# Nanobody design against a Comamonas DUF4878 protein

The target, a DUF4878 domain-containing protein from Comamonas, ends in a leucine that lies in the binding site, near a greasy helical surface and a polar strand. Every structure and outcome here is computed, and no binding has been measured.

Target: MISRRTCLALGLAAGLSACFGSGPEATVKGFYAAVAAGDTDKAIGFLALQSVSANEMIMVKGKVQMMVAAGKTQIDANGGLQDVQIVSQQEQGEAALRVQLQVTFKNGKTDTDNMNLVKEKDGWKIRL

Starting nanobody: QVQLVESGGGLVQAGGSLRLSCAASERSESIFSMGWFRQAPGKEREFVAAISFLIDSTDYADSVKGRFTISRDNNKNTISLQMNSLKPEDTAVYYCAATFGFSSISDPNGKYHWGQGTQVTVSS

The two are predicted to dock like this:
Amino acid sequence: MISRRTCLALGLAAGLSACFGSGPEATVKGFYAAVAAGDTDKAIGFLALQSVSANEMIMVKGKVQMMVAAGKTQIDANGGLQDVQIVSQQEQGEAALRVQLQVTFKNGKTDTDNMNLVKEKDGWKIRL
Amino acid sequence: QVQLVESGGGLVQAGGSLRLSCAASERSESIFSMGWFRQAPGKEREFVAAISFLIDSTDYADSVKGRFTISRDNNKNTISLQMNSLKPEDTAVYYCAATFGFSSISDPNGKYHWGQGTQVTVSS
């Protein structure tokens, strides 16, 4: 089927066993799935925190836990997470993207979101 | 519900400076980023600057880099925009925005909590 948008051009996933899809889309889907599960440790793995010092990391993890709890509450209030798709993306240089997301909930509602992504050595990460 | 209140707008000569502030209402512990947009008469709203509350990272529109500085008051849910070397093209209503979700502040059409705006007028 014709998907002339950029998702097919980003097939540089680490580990060949992943489902076919772009690295940026896998990152945003994985992040939202972790939030829906209330899994703070998994959610942190999708964030660009490489520059955060060990002293700061405890506070950052606490903030992420609050974000995850709030996000899970919103998702649960809408019956659960149905899907997350990148609906547009704009390159911000060779290793950075600005993406627009459509989030679909199981009650049929949708939201749009925007995220900045950066490419690190082990994949695309969300820069909050 | 969070309320955002901007202040600090006004009239200033070109080359001058202004400092805008935006205060979020009490109990805004889940605000994850705040920022500024602006809208000049007859133009679309445009991004100016944002600061993430997670790691205090900042982002700026190219047109304001080096002239504007966004900062956060660690003791309050307040951000400031220091605007230096102002130009007539900086004349606009400046809007504060905040997110509670994982959205970045960058898209002028994003679903944010918005302030009422404060007028900045830069005379030549």

Numbering is sequential along each chain, with no antibody scheme. The starting binder sets F32 (CDR1), L54 and I55 (CDR2) and F102 (CDR3) against the target's helices. Its S52 and S57 hydrogen-bond to the backbone of the target's terminal L128, while S103 and S104 meet target strand residues D113 and N114.

## 1. F53V, S57G, T58V and S106K

Against the starting design, F53V, S57G and T58V in CDR2 with S106K in CDR3 sharply lower predicted affinity. The variant has no reliable pose. Beforehand, F53 makes a backbone hydrogen bond to target K63, S57 bonds to L128, T58 grazes R127 and S106 rests on R98. Glycine removes a bonding hydroxyl, but no single mutation can be blamed.

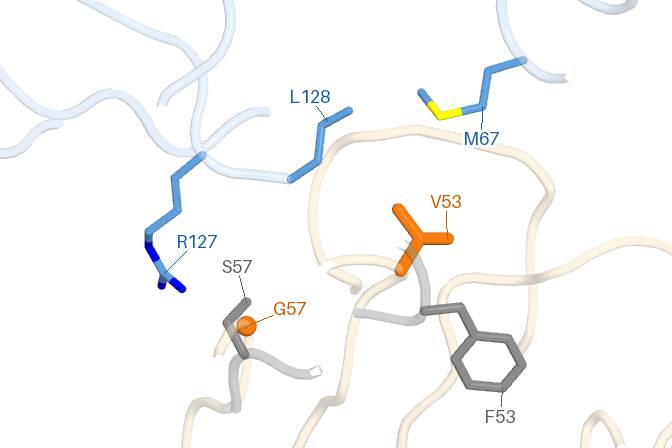
F53V and S57G overlaid on the earlier pose near target M67, R127 and L128, with old side chains gray, new ones orange and target residues blue. Here and below, any dashes link polar atoms that lie close in one sampled model; the text follows the consensus of the predictions, so the two can differ.

## 2. D107S

After D107S in CDR3, the binder is predicted to bind as before. The aspartate only brushes target Q100 and N114, and serine still brushes N114. Binder S103 trades its hydrogen bond to target D113 for one to the N114 backbone, and binder E29 gains contact with target M66. The charge seems dispensable here, and the starting design stays.

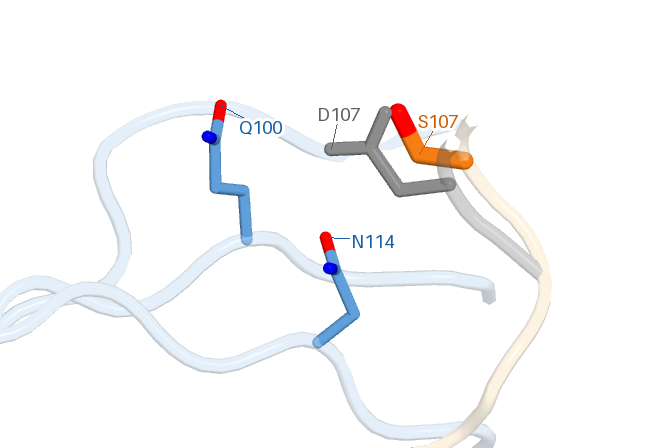
D107S beside target Q100 and N114.

## 3. I55L

For predicted binding, I55L in CDR2 is neutral and is not kept. Isoleucine lies against target V52 and V60, leucine against V52 alone. Binder S103 releases target D113 and, along with S104, bonds to the N114 backbone. Either aliphatic shape appears adequate.

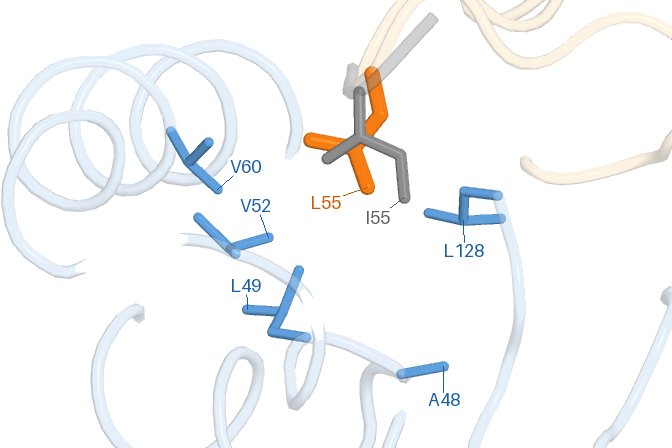
I55L among target L49, V52, V60 and L128.

## 4. L54N

Carrying L54N in CDR2, the binder is expected to attach far less firmly. The leucine nestles among target V60, K63, V64 and L128, whereas the asparagine variant finds no dependable pose. A polar amide probably cannot repay the cost of shedding water in this largely nonpolar pocket.

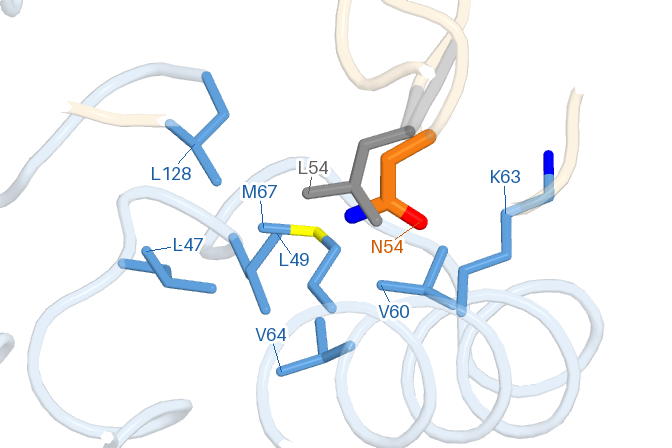
L54N overlaid on the earlier pose among target V60, K63, V64 and L128.

## 5. F32L, L54T, D59P and Y112N

Introduced together, F32L (CDR1), L54T and D59P (CDR2) and Y112N (CDR3) leave predicted affinity badly compromised, with no credible pose. The mutations disturb F32's packing on target M67, L54's pocket, D59's salt bridge to R98 and Y112's faint contact with N114. A smaller, more polar residue at 54 is a plausible cause, though it is not isolated.

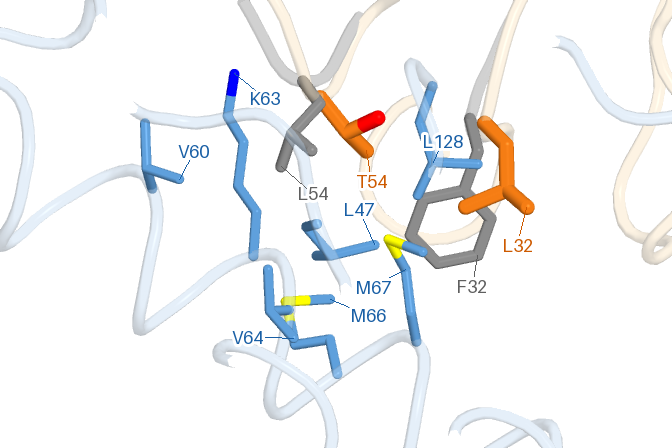
L54T and F32L overlaid on the earlier pose near target V60, V64, M67 and L128.

## 6. L54F, S57T, S104D and S106T

With the starting design as baseline, L54F and S57T in CDR2 plus S104D and S106T in CDR3 lower predicted affinity. The pose is uncertain, so the new contacts are unknown. The original residues fill the pocket by target V64, bond to the L128 and N114 backbones and lean on R98. Phenylalanine may fit that pocket poorly, but any of these changes could contribute.

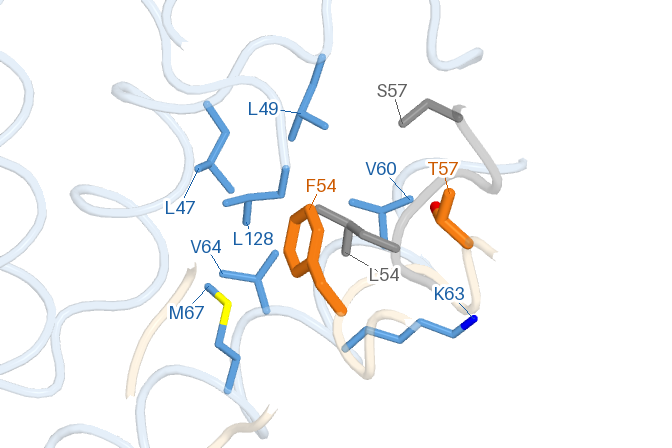
L54F and S57T near target V60, K63, V64 and L128.

## 7. G110T

After G110T in CDR3, the binder is expected to bind much as it did. Threonine turns glycine's glancing contact with target N114 into a hydrogen bond. Such a bond may simply replace one to water, and the mutation is not retained.

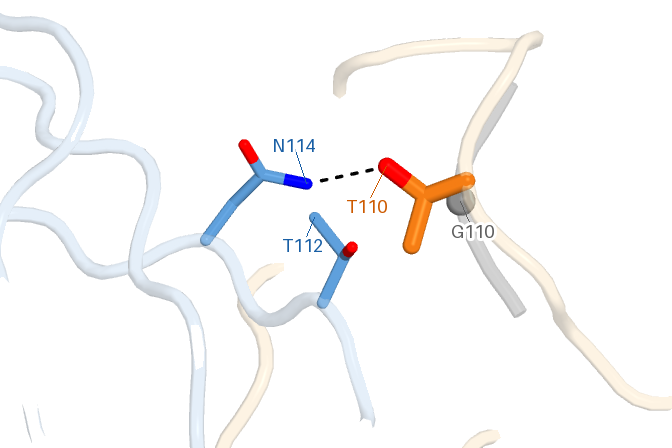
G110T beside target T112 and N114.

## 8. T58V

As far as modelled binding goes, T58V alone is neutral. Both residues at this CDR2 position just skim target R127, so the hydroxyl seems unimportant. This suggests that the loss in variant 1 involves its other mutations. The starting design remains the best so far.

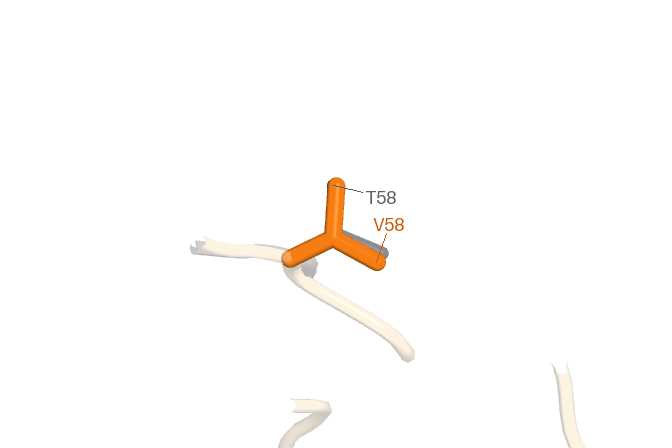
T58V, with no target residue close enough to draw.

## 9. S52W, D59Q, S104M and S106N

Carrying S52W and D59Q in CDR2 and S104M and S106N in CDR3, the binder is predicted to hold much less firmly. No trustworthy pose emerges. S52 originally bonds to the backbone of target L128, D59 pairs with R98, S104 bonds to N114 and S106 touches R98. Added bulk and a lost charge are both possible causes.

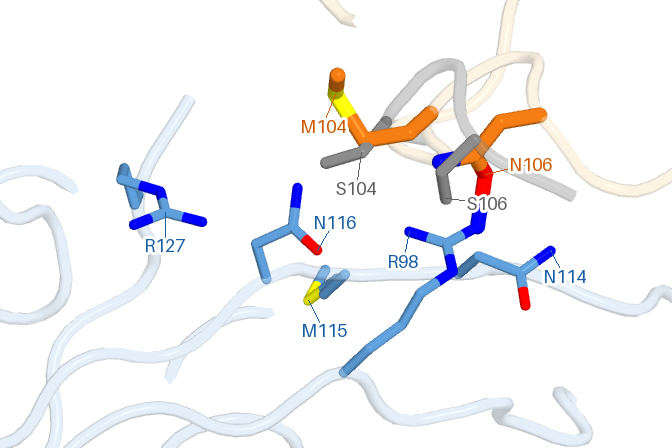
S104M and S106N near target R98, N114, M115 and N116.

## 10. S106R

Placed in CDR3, S106R conserves predicted affinity and is not kept. Like serine, arginine lies against target R98, now bringing like charges together. Binder S103 and S104 gain bonds to the target's N114 backbone as S103 leaves D113, perhaps offsetting any repulsion.

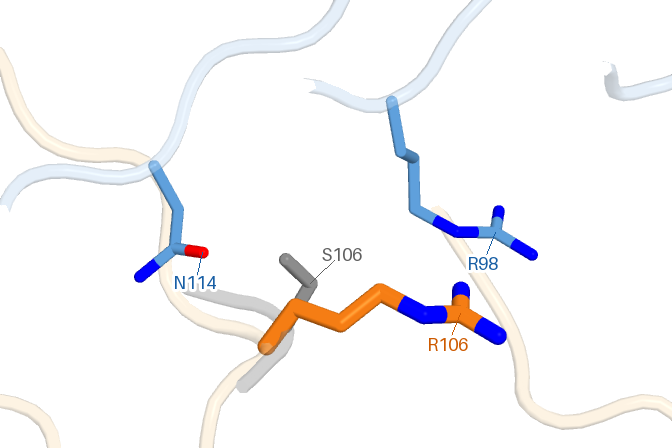
S106R beside target R98 and N114.

## 11. S57R

Relative to the starting design, S57R in CDR2 raises predicted affinity, giving a new best design so far. Serine bonds to the backbone of target L128, while arginine reaches the A48 backbone and lies along R127. Binder S106 leaves target R98, and both S104 and S106 gain bonds to N116. Arginine's reach and packing apparently outweigh the nearby positive charge.

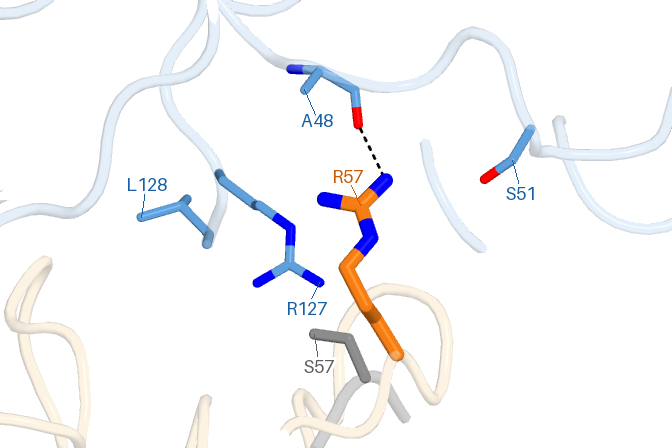
S57R among target A48, S51, R127 and L128.

## 12. S30V

After S30V in CDR1, the binder is predicted to bind more tightly, and the mutation is carried forward with S57R. Neither serine nor valine touches the target consistently, so the contacts do not explain the gain.

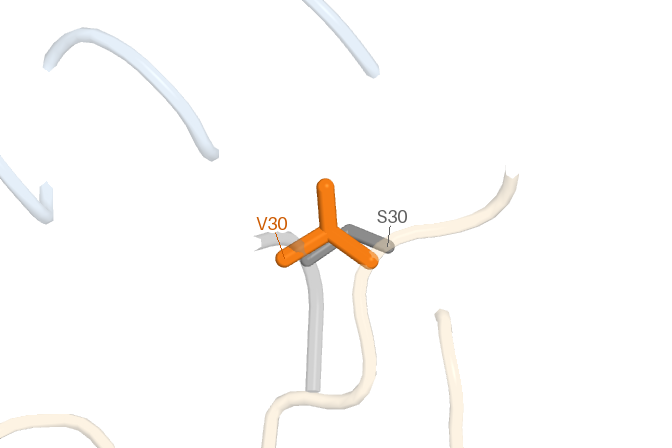
S30V, with no target residue near enough to show.

## 13. F32W, R57P, D59T and S106G

For predicted binding, F32W (CDR1), R57P and D59T (CDR2) and S106G (CDR3) are together strongly detrimental. W32 keeps the contact with target M67. In the best design so far, R57 lies on target R127 and bonds to the L128 backbone, D59 forms a salt bridge with R127, and S106 bonds to R98 and N116.

Proline, threonine and glycine lose all of these, and binder S103 and S104 also lose some strand contacts. The thinned polar network probably explains the drop.

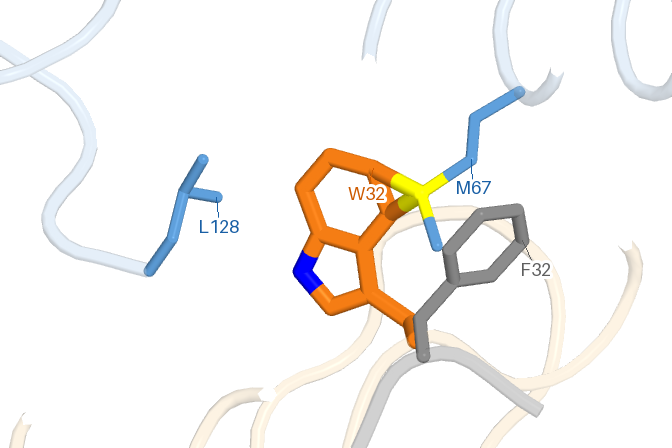
F32W beside target M67 and L128.

## 14. S104T

Carrying S104T in CDR3, the binder is expected to attach about as firmly. Threonine preserves serine's backbone pairing with target N114, its packing on M115 and N116 and its bond to the N116 backbone. It adds a bond to N114, while binder D107 loses one to target Q100. The extra methyl seems tolerated, but serine stays.

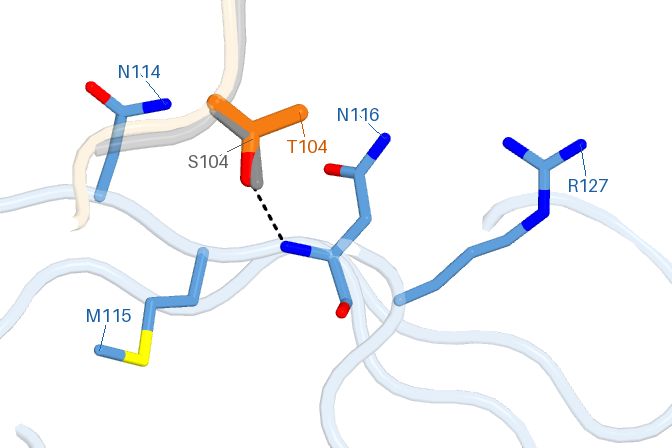
S104T against target N114, M115 and N116.

## 15. F32N, F53W, I105G and G110S

Introduced together, F32N (CDR1), F53W (CDR2), I105G and G110S (CDR3) greatly improve predicted affinity, and all are carried forward. W53 keeps the backbone bond to target K63 and adds packing on K63, M66 and M67, while N32 largely withdraws from M67. Position 105 still makes no lasting contact, and 110 still skims N114.

Binder F102 leaves target G71 and gains L128, D107 bonds to N114, S104 shifts its bond from the N116 backbone to the side chain, and S52 releases L128. The broad indole plausibly suits the flexible methionines, with N32 making room, but no variant separates these effects.

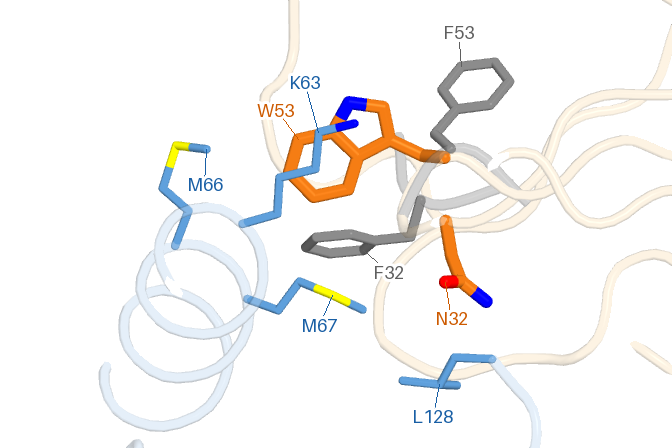
F53W and F32N near target K63, M66, M67 and L128.

## 16. N32S, L54I, R57Y and S110Q

Against the best design so far, N32S (CDR1), L54I and R57Y (CDR2) and S110Q (CDR3) steeply lower predicted affinity. The binder adopts a different pose. I54 leaves the pocket for target T73, and Y57 lies on A69 and K72, giving up arginine's bonds to the R127 and L128 backbone. S32 meets A70 and T73, and Q110 loses touch. Disturbing both CDR2 anchors may be what displaces the binder.

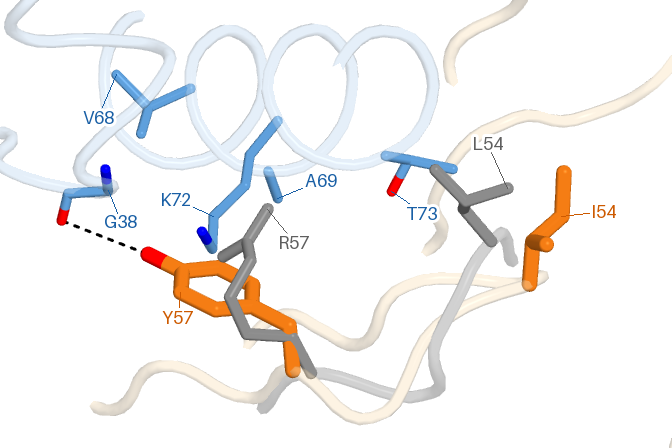
L54I and R57Y near target A69, K72 and T73, with the old binder overlaid on the new pose.

## 17. D107Y

After D107Y in CDR3, the binder is predicted to bind far more loosely. Aspartate by now packs against target R98 and N114 and bonds to N114, whereas tyrosine only brushes D113 and N114. Binder S106 loses its bonds to target R98 and N116, and R57 its bond to the R127 backbone. Since serine is tolerated in variant 2, bulk may matter more than charge, although the surrounding design has changed.

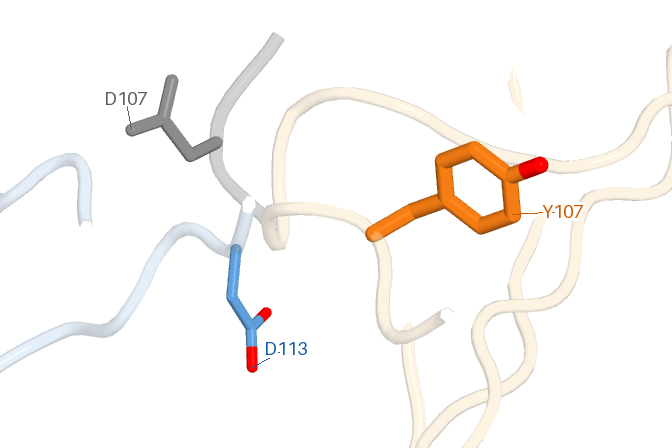
D107Y near target D113, with the old binder overlaid on the new pose.

## What the predictions favor

The best design overall is variant 15, which carries S30V, F32N, F53W, S57R, I105G and G110S. It has a confidently modelled interface and is predicted to bind far better than the start.

Final nanobody: QVQLVESGGGLVQAGGSLRLSCAASERSEVINSMGWFRQAPGKEREFVAAISWLIDRTDYADSVKGRFTISRDNNKNTISLQMNSLKPEDTAVYYCAATFGFSSGSDPNSKYHWGQGTQVTVSS

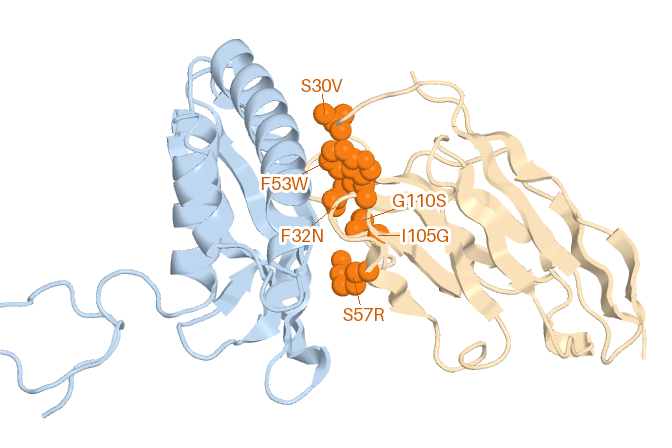
The final complex, with the target pale blue, the binder pale orange and side chains that differ from the start as orange spheres.

On the target's helices, the predictions favor nonpolar side chains. Binder L54 fills the pocket of target V60, K63, V64 and L128, with an aliphatic neighbor at 55. Binder W53 covers target M66 and M67, though its benefit is seen only in combination. Binder F102, never varied, lies against target F31, Y32, V35, M67, M115 and L128.

At the target's C-terminus, they favor binder R57 for backbone hydrogen bonds, with D59 pairing with target R127. Along the strands, compact polar residues at binder 103, 104, 106 and 107 engage target R98, D113, N114 and N116, and binder K111 pairs with target D111. Valine at binder 30 also helps, for reasons the contacts leave open.

The clearest things to avoid are a polar residue at binder 54 and a bulky aromatic at 107. Every variant that replaces L54, D59 or R57 fares worse in the predictions, though mostly alongside other mutations, so these are best left in place.